# Shaping a minibinder against a MobA-like NTP transferase

The target is a MobA-like NTP transferase domain-containing protein from Comamonadaceae, and the sequence here may represent just one domain of it. The binding site spans a helix, the loop and strand that follow it, and several neighbouring segments. Our binder is a mostly helical protein of 87 residues.

Target sequence: MILLPTVIVLAAGKGERFIASGAHEDKLNADLCGRRVRDHVLAAVHASGLPFHTVEREHIQHLANPGMADSIACGIQATLSAKGWLILPADLPLIQPQTLHKVAEALAAHSIVVPYYRGKKGHPVGFQASFKDALVQLRGDEGARSVVAAHTYLALEVEDQGVVCDVDTLELLEEARAHMQNPHFQLGRTR

Starting binder: EIHYSFGYLVRKVLSKEDFLKFLKAAYDALMEEGAEGLFKLFFKILGDKEKAKKFIKDNREDFKKYFKNVLGATDEEADEELDKLTQ

Structure prediction before any mutation:
């Protein structure tokens, strides 16, 4: 691998929808088969062979009403020397390290890479280093959507349904648990 | 601010083919045995124990950062584990 992008793990989210579904703790700290949701994602990153940086809530809490795009910009600012970026939310506990590798590999030939599972847009989204200025200036709730919408990207079909399985509610957390215990279990997000 | 995963560190000494073998097994090794699983996998794939020990010695500071910043080890714990791995 000649160029390795840096994975920006977005772990600053509030998890409001998860709490509204009845949870007593935020989604990233929720137990899933003996580990926190965020720990499953970090394990995939650790195993991926890519460098990384994790954006925690404390890194953006000084901002008035910070959103997903603010977290991305914070991560980019902390990693300006990177050879490109994979933007990965920490609430995707089923993500596989092979998928991270595939997105990184595709960035050699494509300026933006968006993974898809069975036609559904997923994560992580990859960006070549030339997007530094656009990404570091992101603000608000929409993540990097405006940057992706303004440019041509590769829609990379993958077999990893983990790319679309963010755990936003207790129901989705339980579906992820069922899938880990029986990999043939059909995840709701993939229906 | 950029942290290096275990795979990032060991890819320097693995061929492209061996690195892909590492990627395929690394998640399970990590989940089953933690960092010890990753080191066992690295030694197995490289297939040369003395070469692996030398690589870890030559890159001790990077592996120490991995133990401390990624695994949460103390300075003393990281040194103890690295000494064991390279004896």
């Amino acid at each position: 691998m000649i160029l390795l992008p840096t994975v920006i793990v977005l772990a600053a989210g509030k998890g409001e929808r998860f709490i509204a579904s009845g949870a007593h703790e935020d989604k990233l700290n929720a137990d899933l088969c003996g580990r926190r949701v965020r720990d499953h994602v970090l394990a995939a990153v650790h195993a991926s062979g890519l460098p990384f940086h994790t954006v925690e809530r404390e890194h953006i809490q000084h901002l008035a009403n910070p959103g997903m795009a603010d977290s991305i910009a914070c991560g980019i600012q902390a990693t300006l020397s990177a050879k490109g970026w994979l933007i990965l939310p920490a609430d995707l506990p089923l993500i596989q390290p092979q998928t991270l590798h595939k997105v990184a590999e595709a960035l050699a030939a494509h300026s933006i890479v968006v993974p898809y599972y069975r036609g559904k847009k997923g994560h992580p989204v990859g960006f070549q280093a030339s997007f530094k200025d656009a990404l570091v200036q992101l603000r608000g709730d929409e993540g990097a959507r405006s940057v992706v919408a303004a440019h041509t990207y590769l829609a990379l079909e993958v077999e990893d349904q983990g790319v679309v399985c963010d755990v936003d509610t207790l129901e989705l957390l339980e579906e992820a648990r069922a899938h880990m215990q029986n990999p043939h279990f059909q995840l709701g997000r993939t229906r | 601010e950029i942290h290096y995963s275990f795979g990032y560190l060991v890819r320097k000494v693995l061929s492209k083919e061996d690195f892909l073998k590492f990627l395929k097994a690394a998640y399970d090794a990590l989940m089953e045995e933690g960092a010890e699983g990753l080191f066992k996998l690295f030694f197995k794939i490289l297939g040369d124990k003395e070469k692996a020990k030398k690589f870890i010695k030559d890159n001790r500071e990077d592996f120490k950062k991995y133990f401390k910043n990624v695994l949460g080890a103390t300075d003393e714990e990281a040194d103890e584990e690295l000494d064991k791995l390279t004896q």

At the start, the binder's N-terminal loop runs along the target's strand at F52 and H53, while binder helix 2 lies against the target helix carrying A43 and A47. Every structure and outcome below is a computed prediction, untested by experiment. Each variant is compared with the parent sequence, the best design up to that point.

## The binder's first two helices

Q: What does L23F do in the middle of helix 2?

A: Predicted affinity decreases. Binder L23 rests against target S48 and H101, and phenylalanine keeps both while also reaching target A47, P97 and Q98. Touching more residues does not help here, perhaps because the rigid ring fits less comfortably than leucine.

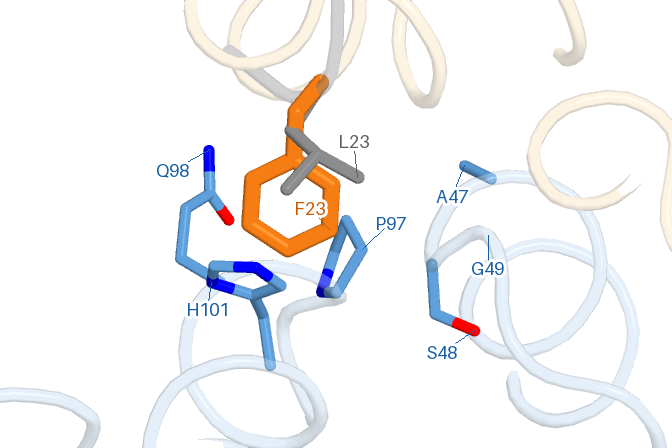
L23F beside target A47, S48, P97, Q98 and H101, with the old side chain in gray, the new one in orange and target residues in blue. In every panel, a dashed line is a polar contact in that particular model; the text counts only contacts that most of the models share.

Q: How does R11E, a charge reversal in helix 1, fare?

A: It ranks lower. Binder R11 lies against target L4, whereas the glutamate variant cannot be placed reliably. A shorter, negatively charged side chain may be a poor neighbour for that leucine.

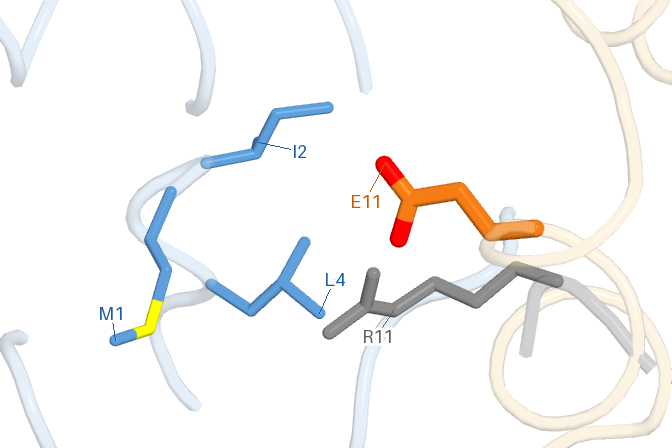
R11E near the target's M1, I2 and L4.

Q: What happens with A26Y in helix 2?

A: Predicted affinity decreases sharply. Binder A26 meets target A47, and with tyrosine the binding pose becomes uncertain. Two facing alanines let helices approach closely, so there is probably no room for a ring.

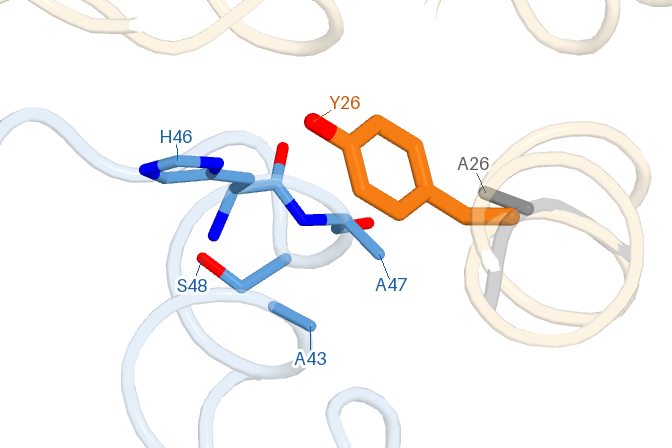
A26Y, overlaid on the parent's pose, with target A43, H46, A47 and S48.

## The N-terminal loop and the helices beside it

Q: What about I2V in the loop together with G7Q in helix 1?

A: The variant ranks far lower and has no dependable pose. Binder I2 nestles among target T6, P51, T79 and A82, while binder G7 only grazes target H46 and G49. Valine may underfill the first spot, or glutamine may crowd the second; this pair cannot tell us which.

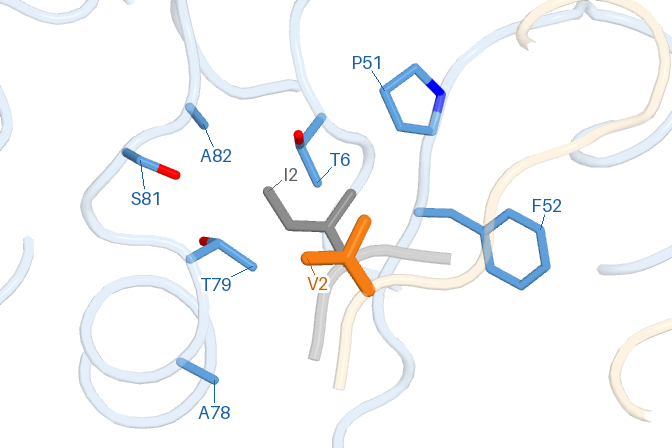
I2V among target T6, P51, T79 and A82.

Q: How do F19Y and M31I, both in helix 2, compare with the parent?

A: Predicted affinity is essentially unchanged. Tyrosine keeps binder F19's contacts with target G49 and H101 and adds a hydrogen bond to the G49 backbone. Isoleucine, like methionine, touches target R35 and forms a backbone hydrogen bond to it. The extra bond brings no evident gain, and the parent stays.

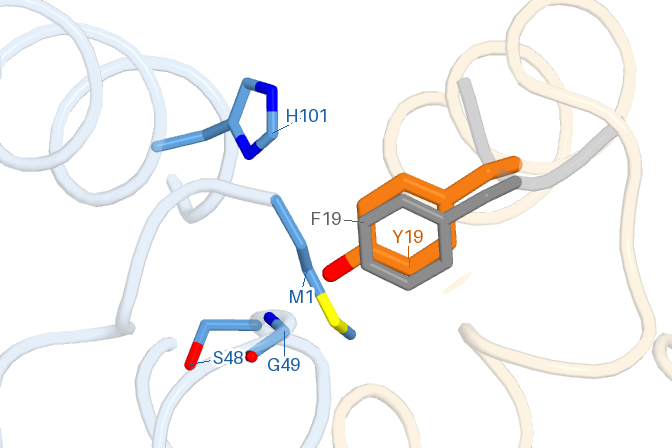
F19Y next to target G49 and H101.

Q: What comes of pairing E1R with R11Q?

A: The ranking holds about level. Binder residue 1 keeps its backbone hydrogen bond to target H53 and now touches target A78. Glutamine at 11 trades the contact with target L4 for a hydrogen bond to the target's G49 backbone. Arginine thus seems dispensable at 11, hinting that R11E suffers from its negative charge, though E1R could be masking a loss.

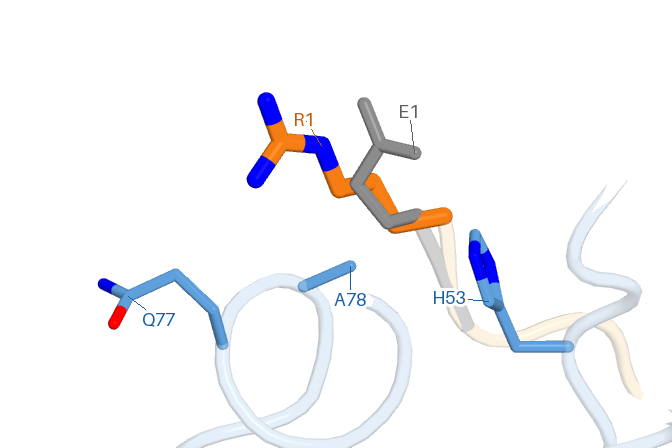
E1R with target H53 and A78.

Q: What is the effect of I2W?

A: A large decrease in predicted affinity follows, and the model cannot settle on a pose. The hollow that target T6, P51, T79 and A82 form around binder I2 is probably too tight for tryptophan. Together with the valine variant, this suggests a close size requirement.

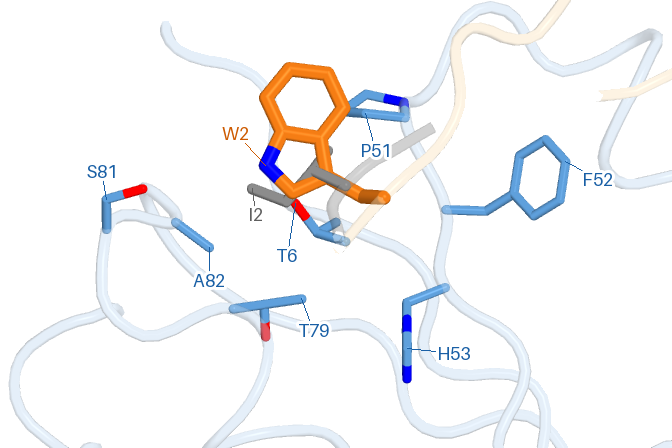
I2W beside target T6, P51, T79 and A82.

Q: How does E1F behave at the binder's tip?

A: It ranks about the same. The backbone hydrogen bond to target H53 persists, and the ring leans on target H53 and A78. Binder R11 also gains a hydrogen bond to the target's G49 backbone. Contacts at a flexible chain end may simply be worth little.

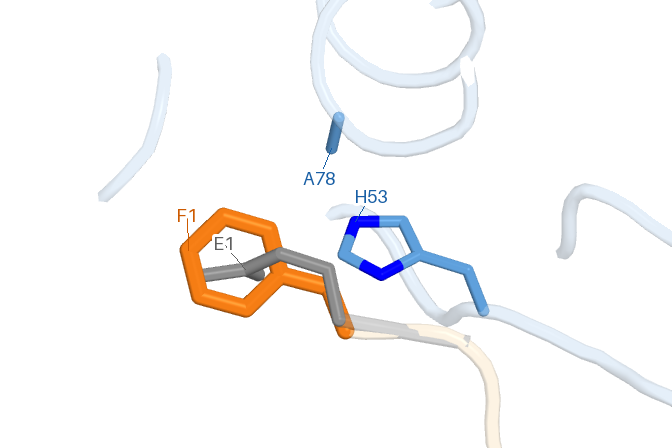
E1F alongside target H53 and A78.

Q: And E1D, which shortens the side chain but keeps its charge?

A: Again, predicted affinity hardly moves. The bond to target H53 remains, a backbone-to-backbone hydrogen bond to target A78 appears, and binder R11 again bonds to target G49. Position 1 seems to work mainly through its backbone, and the parent keeps E1.

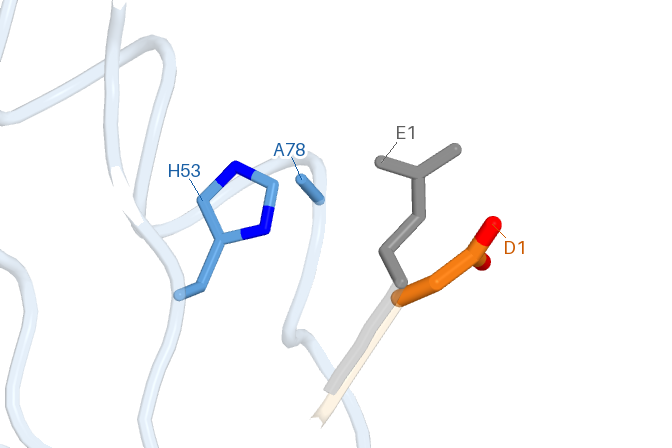
E1D near target H53 and A78.

## The target's helix and adjoining strand

Q: What do A26D and L30E do together in helix 2?

A: Predicted affinity decreases steeply, leaving no trustworthy pose. In the parent, binder A26 and L30 cover target A47 and A43. Burying carboxylates against methyl groups would strip away their water without offering a partner, a likely cost, although neither mutation can be blamed individually.

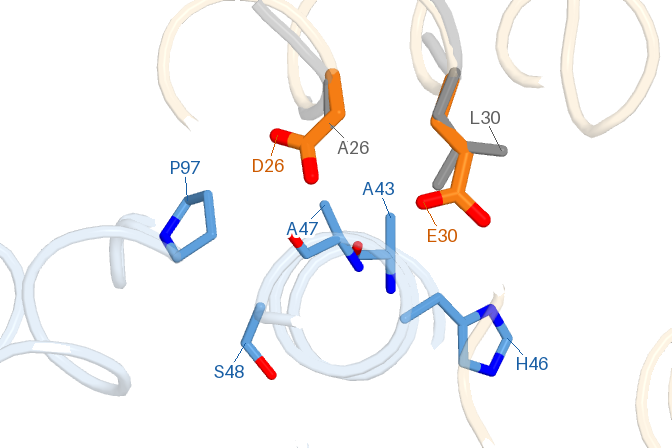
A26D and L30E facing target A43, H46 and A47.

Q: Where does S5A, which removes one hydroxyl, rank?

A: Far lower than the parent. Binder S5 sits against target H46 and F52 and hydrogen-bonds to the backbone of target L50. With alanine the pose is uncertain, suggesting that this bond helps pin the loop in place.

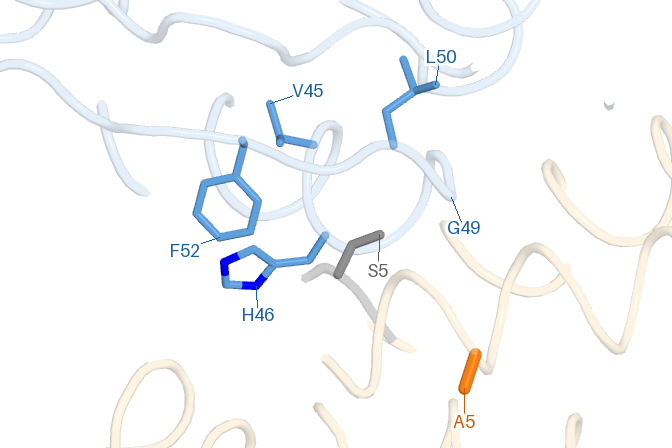
S5A, superimposed on the parent's pose, with target H46, L50 and F52.

Q: What does H3K do opposite the target's strand?

A: Predicted affinity increases greatly, and this variant becomes the parent sequence. Like histidine, lysine lies against target F52 and pairs with it backbone to backbone. Elsewhere, binder L38 gains contact with target H46 as binder V70 loses it. Lysine's flexible chain may suit the F52 ring better, but the contacts do not explain so large a gain.

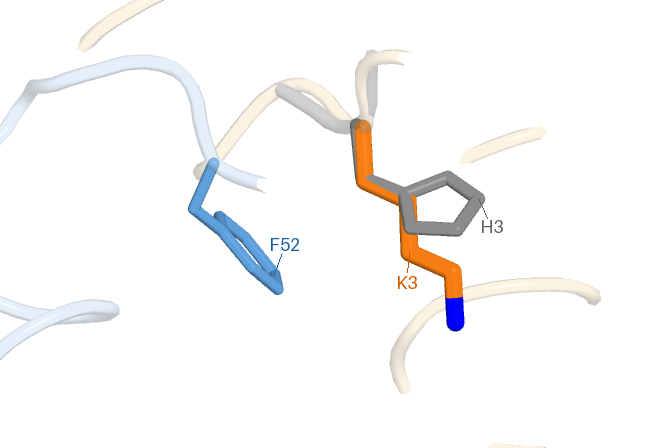
H3K against target F52.

## The binder's tip and the supporting helices

Q: With K3 in place, how does E1M fare?

A: Its rank is much the same. Methionine retains the backbone bond to target H53. Binder V70 regains target H46 while binder L38 and Y66 lose it, so these contacts can apparently shift at little cost.

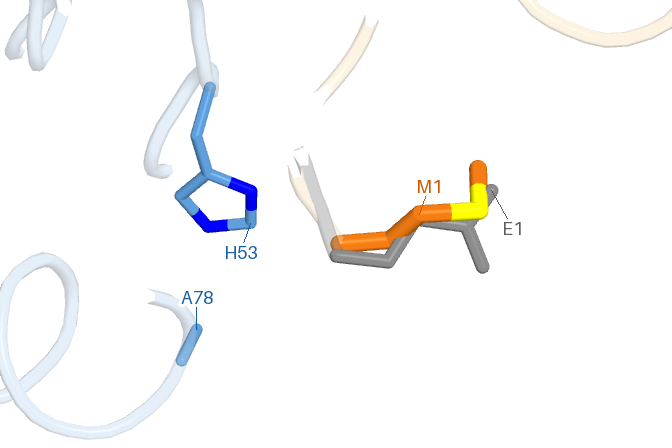
E1M beside target H53 and A78.

Q: What happens when E1N is combined with V70T in helix 4?

A: The pair ranks higher and becomes the new parent. Asparagine keeps the backbone bond to target H53, and threonine, similar in shape to valine but more polar, still touches target F52. Binder F19 picks up target H101, while binder Y4 loses target P51 and binder S5 loses target F52. These shifts offer no clear explanation, and neither mutation can take the credit alone.

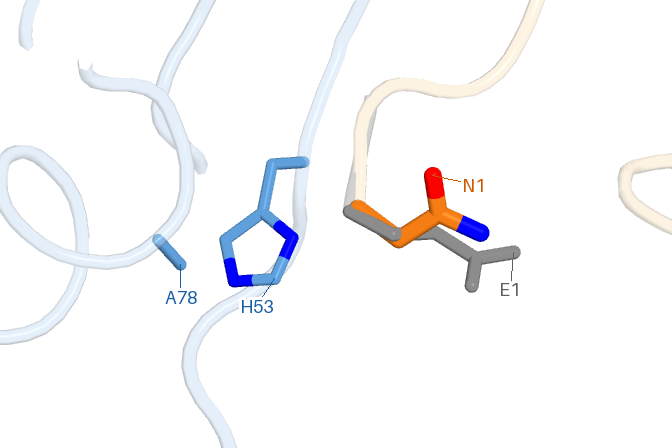
E1N with target H53 and A78.

Q: How about M31T in helix 2 with L38P in helix 3?

A: Here predicted affinity decreases by a wide margin. Binder M31 holds target R35 and binder L38 touches target H46, but neither replacement keeps a stable contact. Binder S5 and R11 lose their hydrogen bonds to the target backbone, and binder Y8 leaves target P51, although binder I2 and Y4 regain target A82 and P51. Proline may distort helix 3, or threonine may be too short to engage R35.

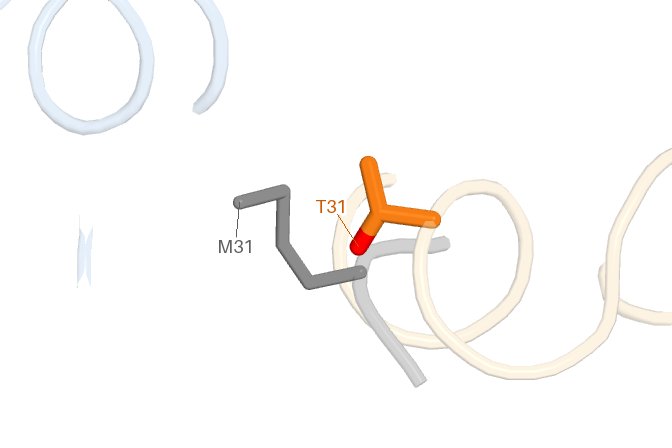
M31T, with the old binder laid onto the new pose and no target residue near enough to draw.

Q: What results from N1Q plus K3H, which restores the original histidine?

A: This variant ranks far lower, so the parent stands. Both positions keep their backbone bonds to target H53 and F52, while binder L38 loses target H46. That loss also occurs with E1M at no evident cost, so it is a weak explanation. Giving up lysine is the likelier cause, given H3K's effect alone, though N1Q may contribute.

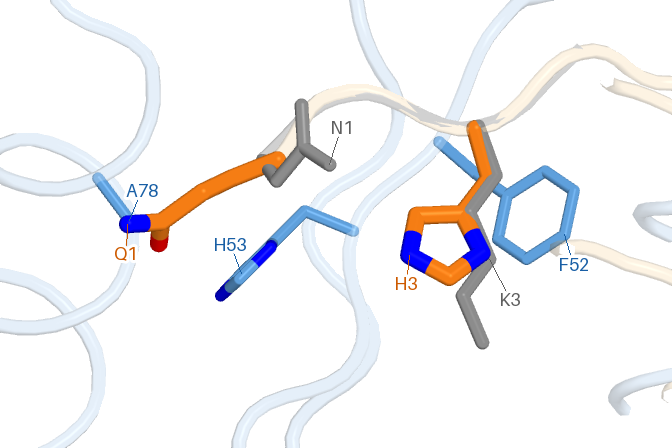
N1Q and K3H along target F52, H53 and A78.

## The resulting interface

The best design carries E1N, H3K and V70T. It ranks far higher than the starting binder, and its interface is predicted with confidence.

Final binder: NIKYSFGYLVRKVLSKEDFLKFLKAAYDALMEEGAEGLFKLFFKILGDKEKAKKFIKDNREDFKKYFKNTLGATDEEADEELDKLTQ

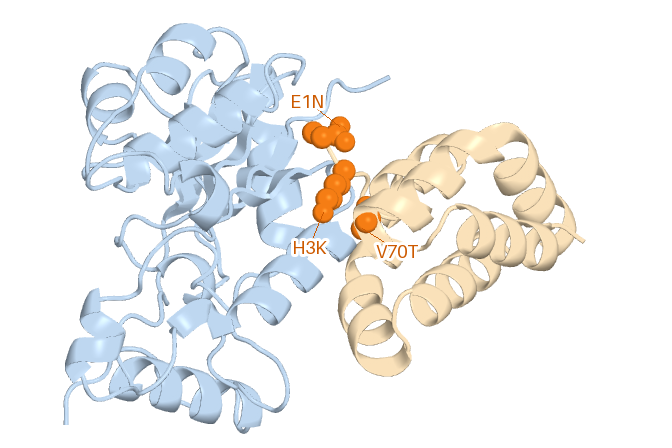
The whole final complex, with the target in pale blue, the binder in pale orange and side chains that differ from the start as orange spheres.

## What this target wants

The predictions favor an N-terminal loop that pairs with the target's strand: isoleucine at binder position 2 among target T6, P51 and T79, lysine at 3 against target F52, and serine at 5 bonding to the target's L50 backbone. Position 1 tolerates varied side chains, and N1 with T70 is favored as a pair.

Along binder helix 2, they favor leucine at 23, a small residue at 26 and a nonpolar one at 30, covering target S48, A47 and A43. An aromatic at 19 and methionine or isoleucine at 31 appear compatible. Binder Y8, Y27 and Y66 also contact the target, the latter two hydrogen-bonding to target H40 and H46, but none is tested by mutation.

The predictions argue against bulky rings at binder positions 2, 23 and 26, glutamate at 11 and removing the S5 hydroxyl. They also disfavor the combinations I2V with G7Q, A26D with L30E, and M31T with L38P. Across this site, close fit appears to matter more than added contacts.